# Minibinder mutations against a type I restriction enzyme R protein N-terminal domain

This site presents a mixed chemical problem: a binder must hydrogen-bond to an exposed strand and cover nonpolar side chains while accommodating the charged helices and polar loops around them. The target is a bacterial type I restriction enzyme R protein N-terminal domain-containing protein. All structures and binding outcomes here are computed, not measured.

Target sequence: MPTEADARIVIDQLLREAGRDITNKAQVSTEEPAADGRADYLLKNSRAQPLAVIEAKRFAVDPYSAKEQAKAYAVSLGVPFVLLSNGQEHYF

Starting 73-residue binder: QSKNLLPGVKMHLKVLYSDISEQDIKEIVESMNVSPEQVEIEFDDSISEKTRERQEKLIFMYLEELDELRKLQ

This is the structural model for those sequences.
Amino acid sequence: MPTEADARIVIDQLLREAGRDITNKAQVSTEEPAADGRADYLLKNSRAQPLAVIEAKRFAVDPYSAKEQAKAYAVSLGVPFVLLSNGQEHYF
Amino acid sequence: QSKNLLPGVKMHLKVLYSDISEQDIKEIVESMNVSPEQVEIEFDDSISEKTRERQEKLIFMYLEELDELRKLQ
Repeated sequence: MPTEADARIVIDQLLREAGRDITNKAQVSTEEPAADGRADYLLKNSRAQPLAVIEAKRFAVDPYSAKEQAKAYAVSLGVPFVLLSNGQEHYF
Repeated sequence: QSKNLLPGVKMHLKVLYSDISEQDIKEIVESMNVSPEQVEIEFDDSISEKTRERQEKLIFMYLEELDELRKLQ
């Protein structure tokens, strides 16, 4: 199932459409892309502080499992929000 | 084009903490750039019902404000 690369493309588009520069680490950073599609985007606020984790879980059938993984990462970074995008309706 | 650019996208937003500034709530809403009907909110179990109501109202207030501004363009 070729969903991980597609999920990252959709997330990049979402961020660009929101006016973010995904190459600017003061706005967005990626903590070493995970090989299994756990490439987490870290959004930062206007003060360059951690704001949200975005999980590329386009193929996740079990939302509970996706939430637990994203929560663990977000807690480790102290961020207040987790975003999951269901790009399935947009792409598929 | 006053509407969001990804009308089929659904965003699941999980709120993890009770003590989040209004500015950060505004900024996460701006980053999602979707219409209010495209957002589902989940609160961590640790967050009180009173706080959930306050944060949900703020999130949707900003979502509606941005959606209205897009329509004026």

The binder's first strand pairs with the target backbone around V82 and L84, while its first helix lies against target L51, F81 and L83. Each design mutates the incumbent, the best binder so far, which is replaced only after a predicted improvement.

## L13F+N33W

The L13F+N33W variant shows unchanged predicted binding. On the binder's first strand, F13 keeps target L83 but loses F81. Loop residue W33 trades target A18 for L14 and E17, adding a backbone hydrogen bond to L14. The larger side chains appear to redistribute contacts without net benefit.

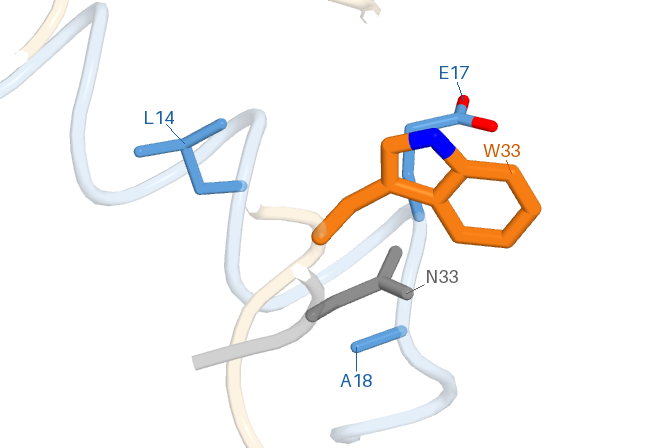
N33W near target L14, E17 and A18, with the old side chain gray, the new one orange and target residues blue. Throughout, dashed lines are the polar contacts of just the one model drawn; the description keeps to bonds found in a majority of the models.

## I20V+I25M

In predicted binding, I20V+I25M is neither a gain nor a loss. The smaller loop residue V20 still meets target P80 and F81, while helix position 25 only grazes F81 with either side chain.

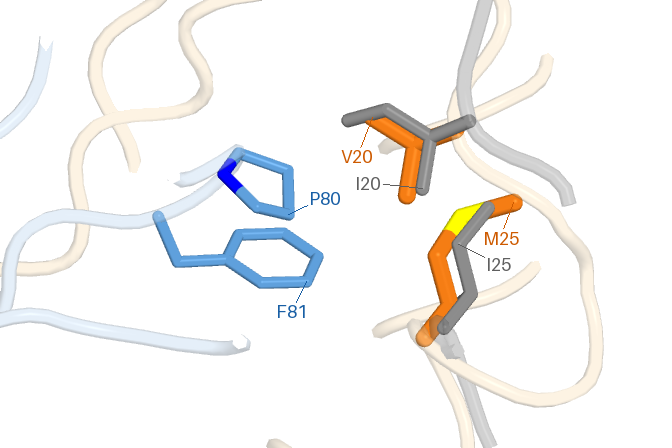
I20V+I25M beside target P80 and F81.

## M11W+D24V

The binder carrying M11W+D24V matches the incumbent in modelled binding. Strand residue W11 extends beyond target L83 and S85 to I11, L14, I54 and L84. In the helix, V24 exchanges a hydrogen bond to target N45 and contact with L51 for F81, and binder E27 releases target S46. Added nonpolar burial may offset the lost hydrogen bonds.

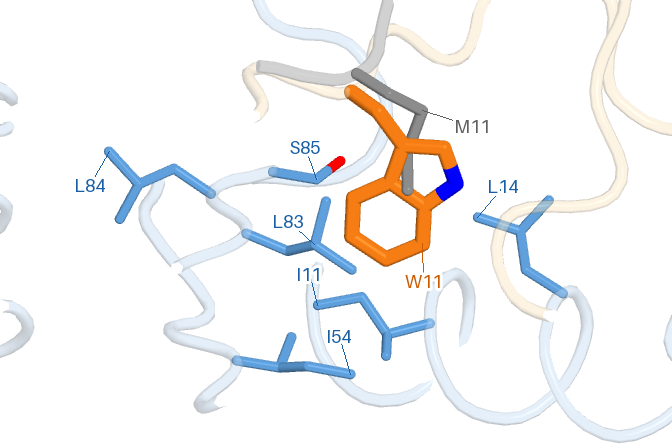
M11W with target I11, L14, I54, L83, L84 and S85.

## L6E+L16W

The L6E+L16W variant shows reduced predicted binding. Loop residue 6, now charged, leaves target L14 and only brushes H90 and Y91. W16 retains the contacts with target P80 and V82 and adds K71, A74 and F81, but binder M11 loses target L83 and S85. Either lost nonpolar coverage or tryptophan's bulk could be responsible.

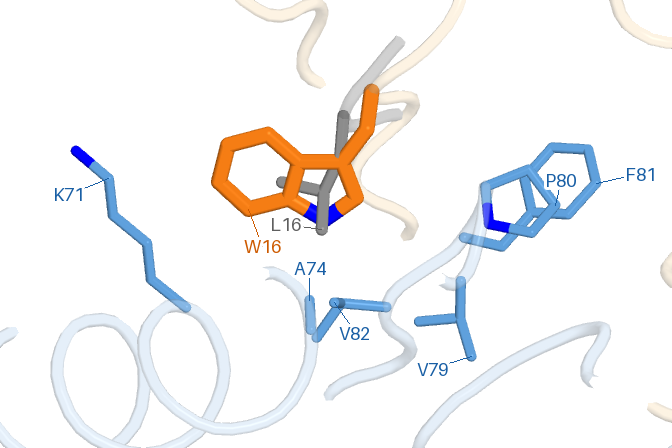
L16W among target K71, A74, V79, P80, F81 and V82.

## N33A

N33A neither advances nor sets back computed binding. The loop alanine keeps target A18 and adds E17, suggesting that the asparagine amide is dispensable.

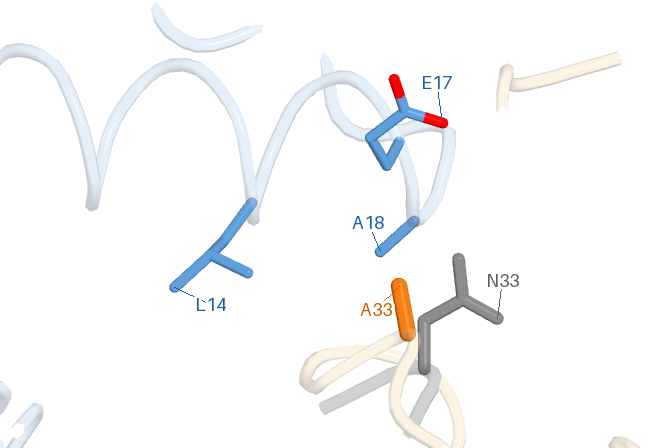
N33A beside target L14, E17 and A18.

## M11N

With M11N, the binder is predicted to equal the incumbent. The strand asparagine retains target L83 and hydrogen-bonds to S85, perhaps compensating as binder Y17 loses target G78 and binder I28 loses L83.

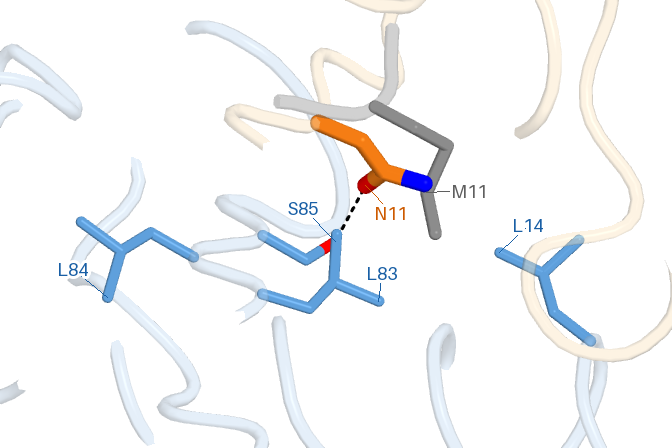
M11N near target L14, L83, L84 and S85.

## Y17R+R54Y

The Y17R+R54Y variant leaves predicted binding unchanged. Binder Y17 lies along the target's G78–P80 loop; arginine keeps P80 and hydrogen-bonds to the G78 backbone, so the ring appears replaceable. Position 54, in the binder's second helix, makes no persistent target contact in either form.

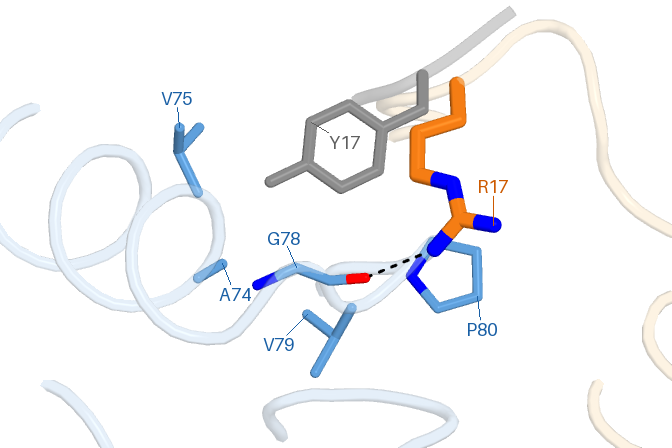
Y17R with target A74, V75, G78, V79 and P80.

## D24V

In predicted binding, D24V alone is a step backward. Valine reaches target F81 but gives up L51 and cannot reproduce aspartate's hydrogen bond to N45. Binder E27 again loses its hydrogen bonds to target S46. This polar network probably helps hold the helix, and the neutral M11W+D24V result suggests that tryptophan compensated for its loss.

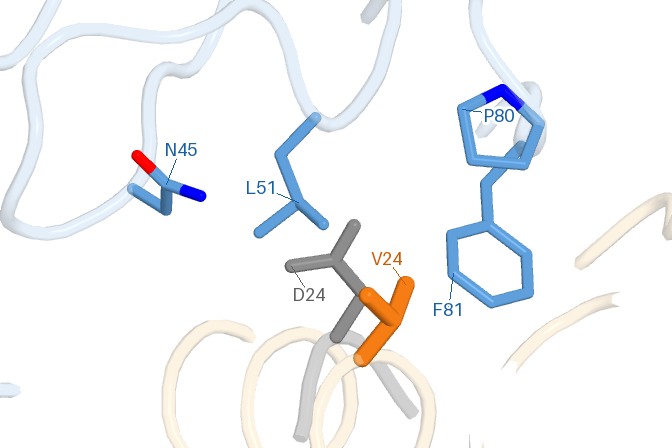
D24V near target N45, L51, P80 and F81.

## E42D

The binder carrying E42D is expected to bind as well as the incumbent. Shortening this second-strand side chain removes its salt bridge and contact with target K67. That ion pair seems to contribute little, possibly because water competes for both charges.

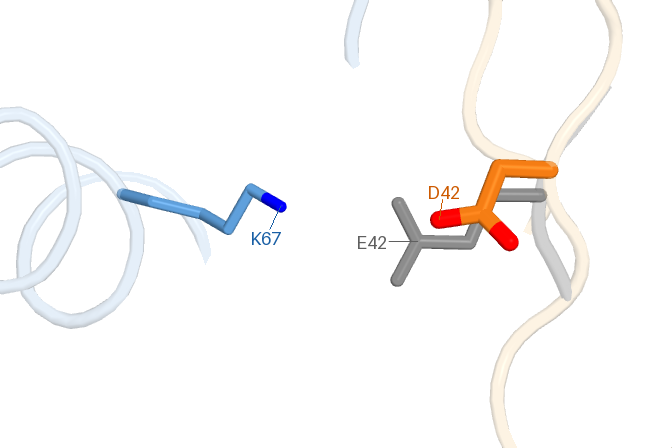
E42D and target K67.

## Y17F+D44I

The Y17F+D44I variant shows no change in modelled binding. F17 preserves the contacts with target G78–P80. Loop residue I44 forfeits a salt bridge and scarcely reaches target K71. Meanwhile, binder K14 leaves the like-charged K71 and contacts target V82, which may balance the loss.

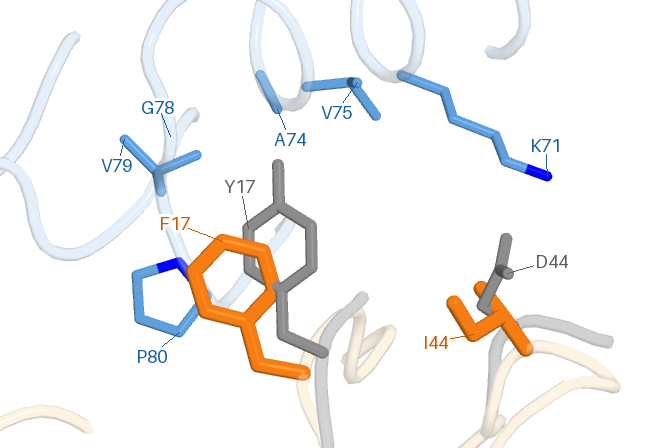
Y17F+D44I with target K71, A74, V75, G78, V79 and P80.

## K10L+L13D

In predicted binding, K10L+L13D is a large step backward, and no reliable bound arrangement emerges. Previously, binder loop residue K10 made a backbone hydrogen bond to target N86, and strand residue L13 covered target F81 and L83. Desolvating a carboxylate against that nonpolar patch is a plausible cause, although neither mutation is tested alone.

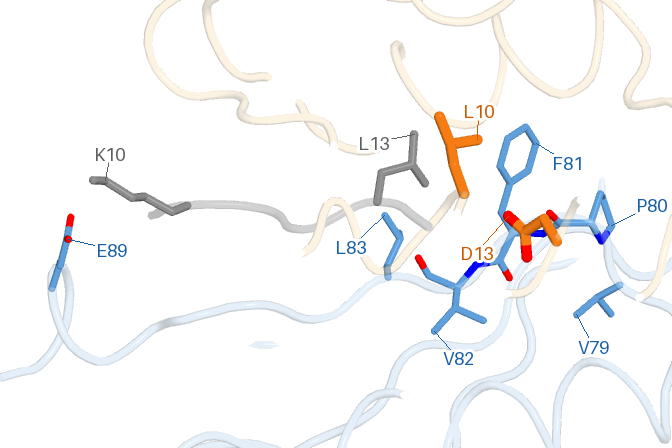
K10L+L13D, overlaid on the earlier design's pose, with target V79, P80, F81, V82, L83 and E89.

## K14I

The binder carrying K14I outperforms the incumbent in predicted binding and replaces it. The original strand lysine places a positive charge near target K71. Isoleucine keeps the backbone hydrogen bond to target V82 and nestles against V82, K67 and K71, whose long hydrocarbon stems can suit a nonpolar partner. Binder G8 and K10 gain hydrogen bonds to target E89 and S85, respectively, although binder D44 loses its salt bridge. Charge relief together with better packing probably explains the gain.

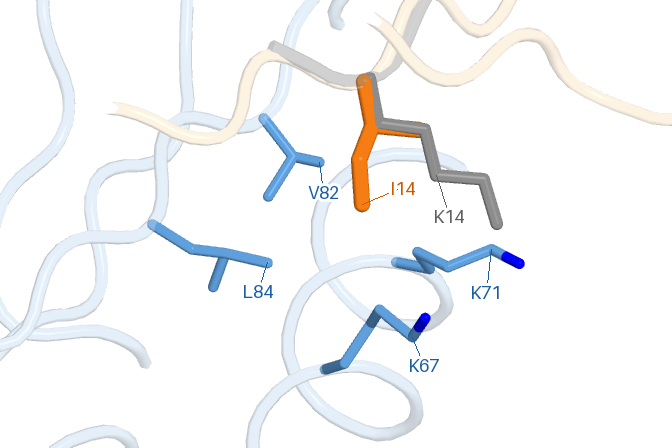
K14I among target K67, K71, V82 and L84.

## L13I+M32L

Added to K14I, L13I+M32L shows unchanged predicted binding. Strand residue I13 loses target F81 but retains L83, which helix residue 32 also continues to contact. This patch appears to accept different nonpolar shapes.

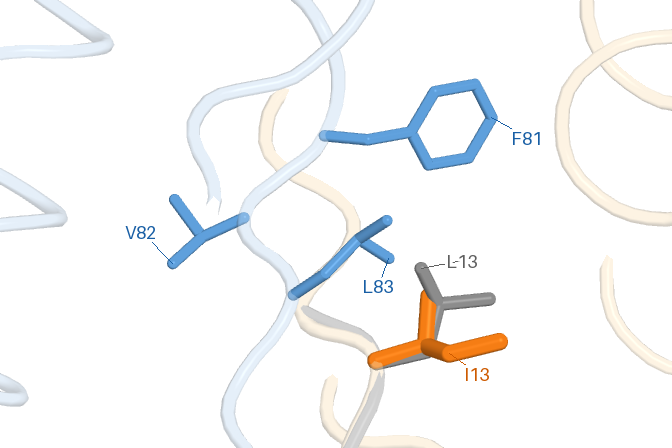
L13I beside target F81, V82 and L83.

## M11Q+I14L

M11Q+I14L is neither a predicted gain nor a loss. On the binder strand, Q11 keeps target L83 and adds S85. L14 retains target K67 and V82, including the backbone hydrogen bond, but loses K71, which binder L16 now contacts. In this pairing, leucine seems an adequate substitute for isoleucine.

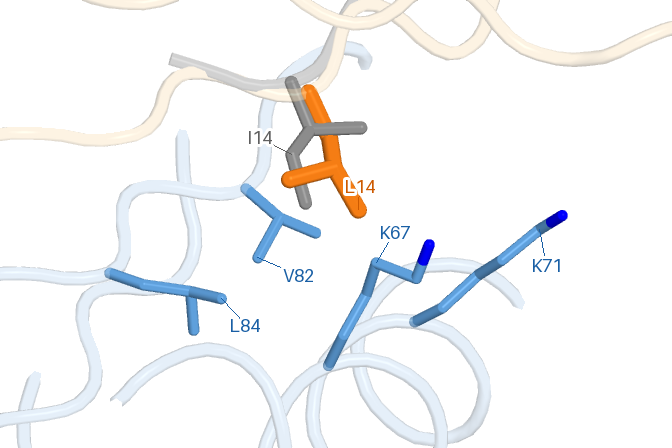
I14L among target K67, K71, V82 and L84.

## Y17F

With Y17F, the binder matches the incumbent in computed binding. Phenylalanine maintains the contacts with target G78, V79 and P80, implying little role for the tyrosine hydroxyl.

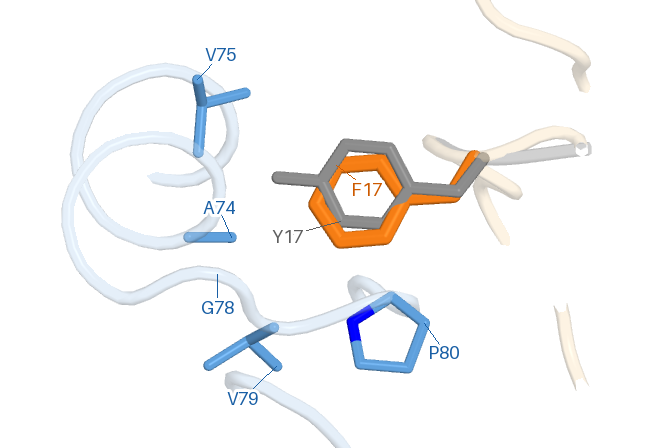
Y17F with target A74, V75, G78, V79 and P80.

## Y17D+N33A

The Y17D+N33A variant shows improved predicted binding and becomes the incumbent. Binder D17 retains only target P80, while A33 adds target E17 to A18. The backbone hydrogen bond from binder G8 to target E89 disappears, and these contacts do not explain the gain. N33A was neutral on the starting binder, which hints at Y17D, but neither is isolated on the K14I background.

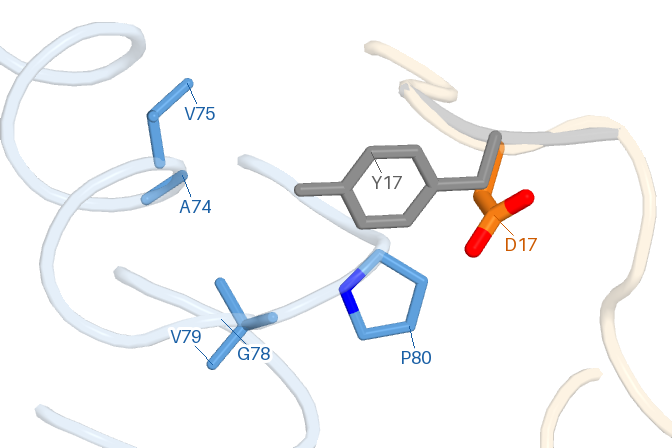
Y17D with target A74, V75, G78, V79 and P80.

## H12T+L16M

In modelled binding, H12T+L16M is level with the incumbent. Strand residue T12 loses target F59 but hydrogen-bonds to N86, and loop residue M16 adds target K71 and V82. Their respective backbone hydrogen bonds to target L84 and P80 persist, which may matter more than these side-chain exchanges.

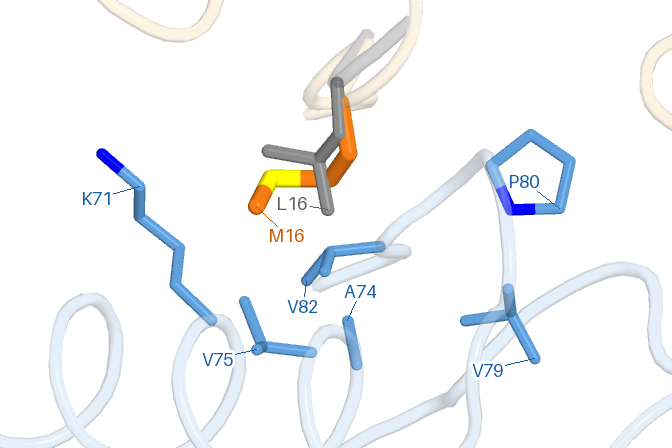
L16M among target K71, A74, V75, V79, P80 and V82.

## Resulting binder and site preferences

The best design carries K14I+Y17D+N33A. Its predicted binding is far better than that of the starting binder, and its interface is modelled with confidence.

Final sequence: QSKNLLPGVKMHLIVLDSDISEQDIKEIVESMAVSPEQVEIEFDDSISEKTRERQEKLIFMYLEELDELRKLQ

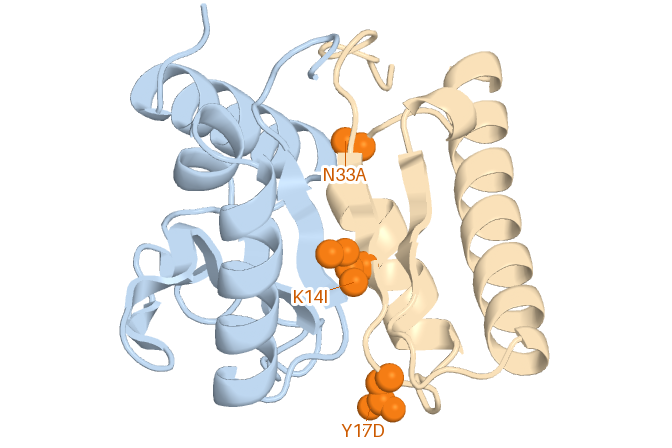
The final complex, with the target pale blue, the binder pale orange and side chains differing from the start as orange spheres.

The predictions favor a binder whose positions 12, 14 and 16 pair through the backbone with target L84, V82 and P80. Position 14 suits an aliphatic side chain beside target K67 and K71. Nonpolar residues at binder positions 13, 15, 20, 28 and 32 cover target F81 and L83, while binder D24 and E27 supply hydrogen bonds to target N45 and S46. Binder positions 11, 17 and 33 accept varied chemistry, with D17 and A33 favored together, and the salt bridges from positions 42 and 44 appear expendable.

The predictions disfavor lysine at binder position 14 and an uncompensated valine at 24. On the weaker evidence of paired mutations, they also caution against charge at 6 or 13, leucine at 10 and tryptophan at 16.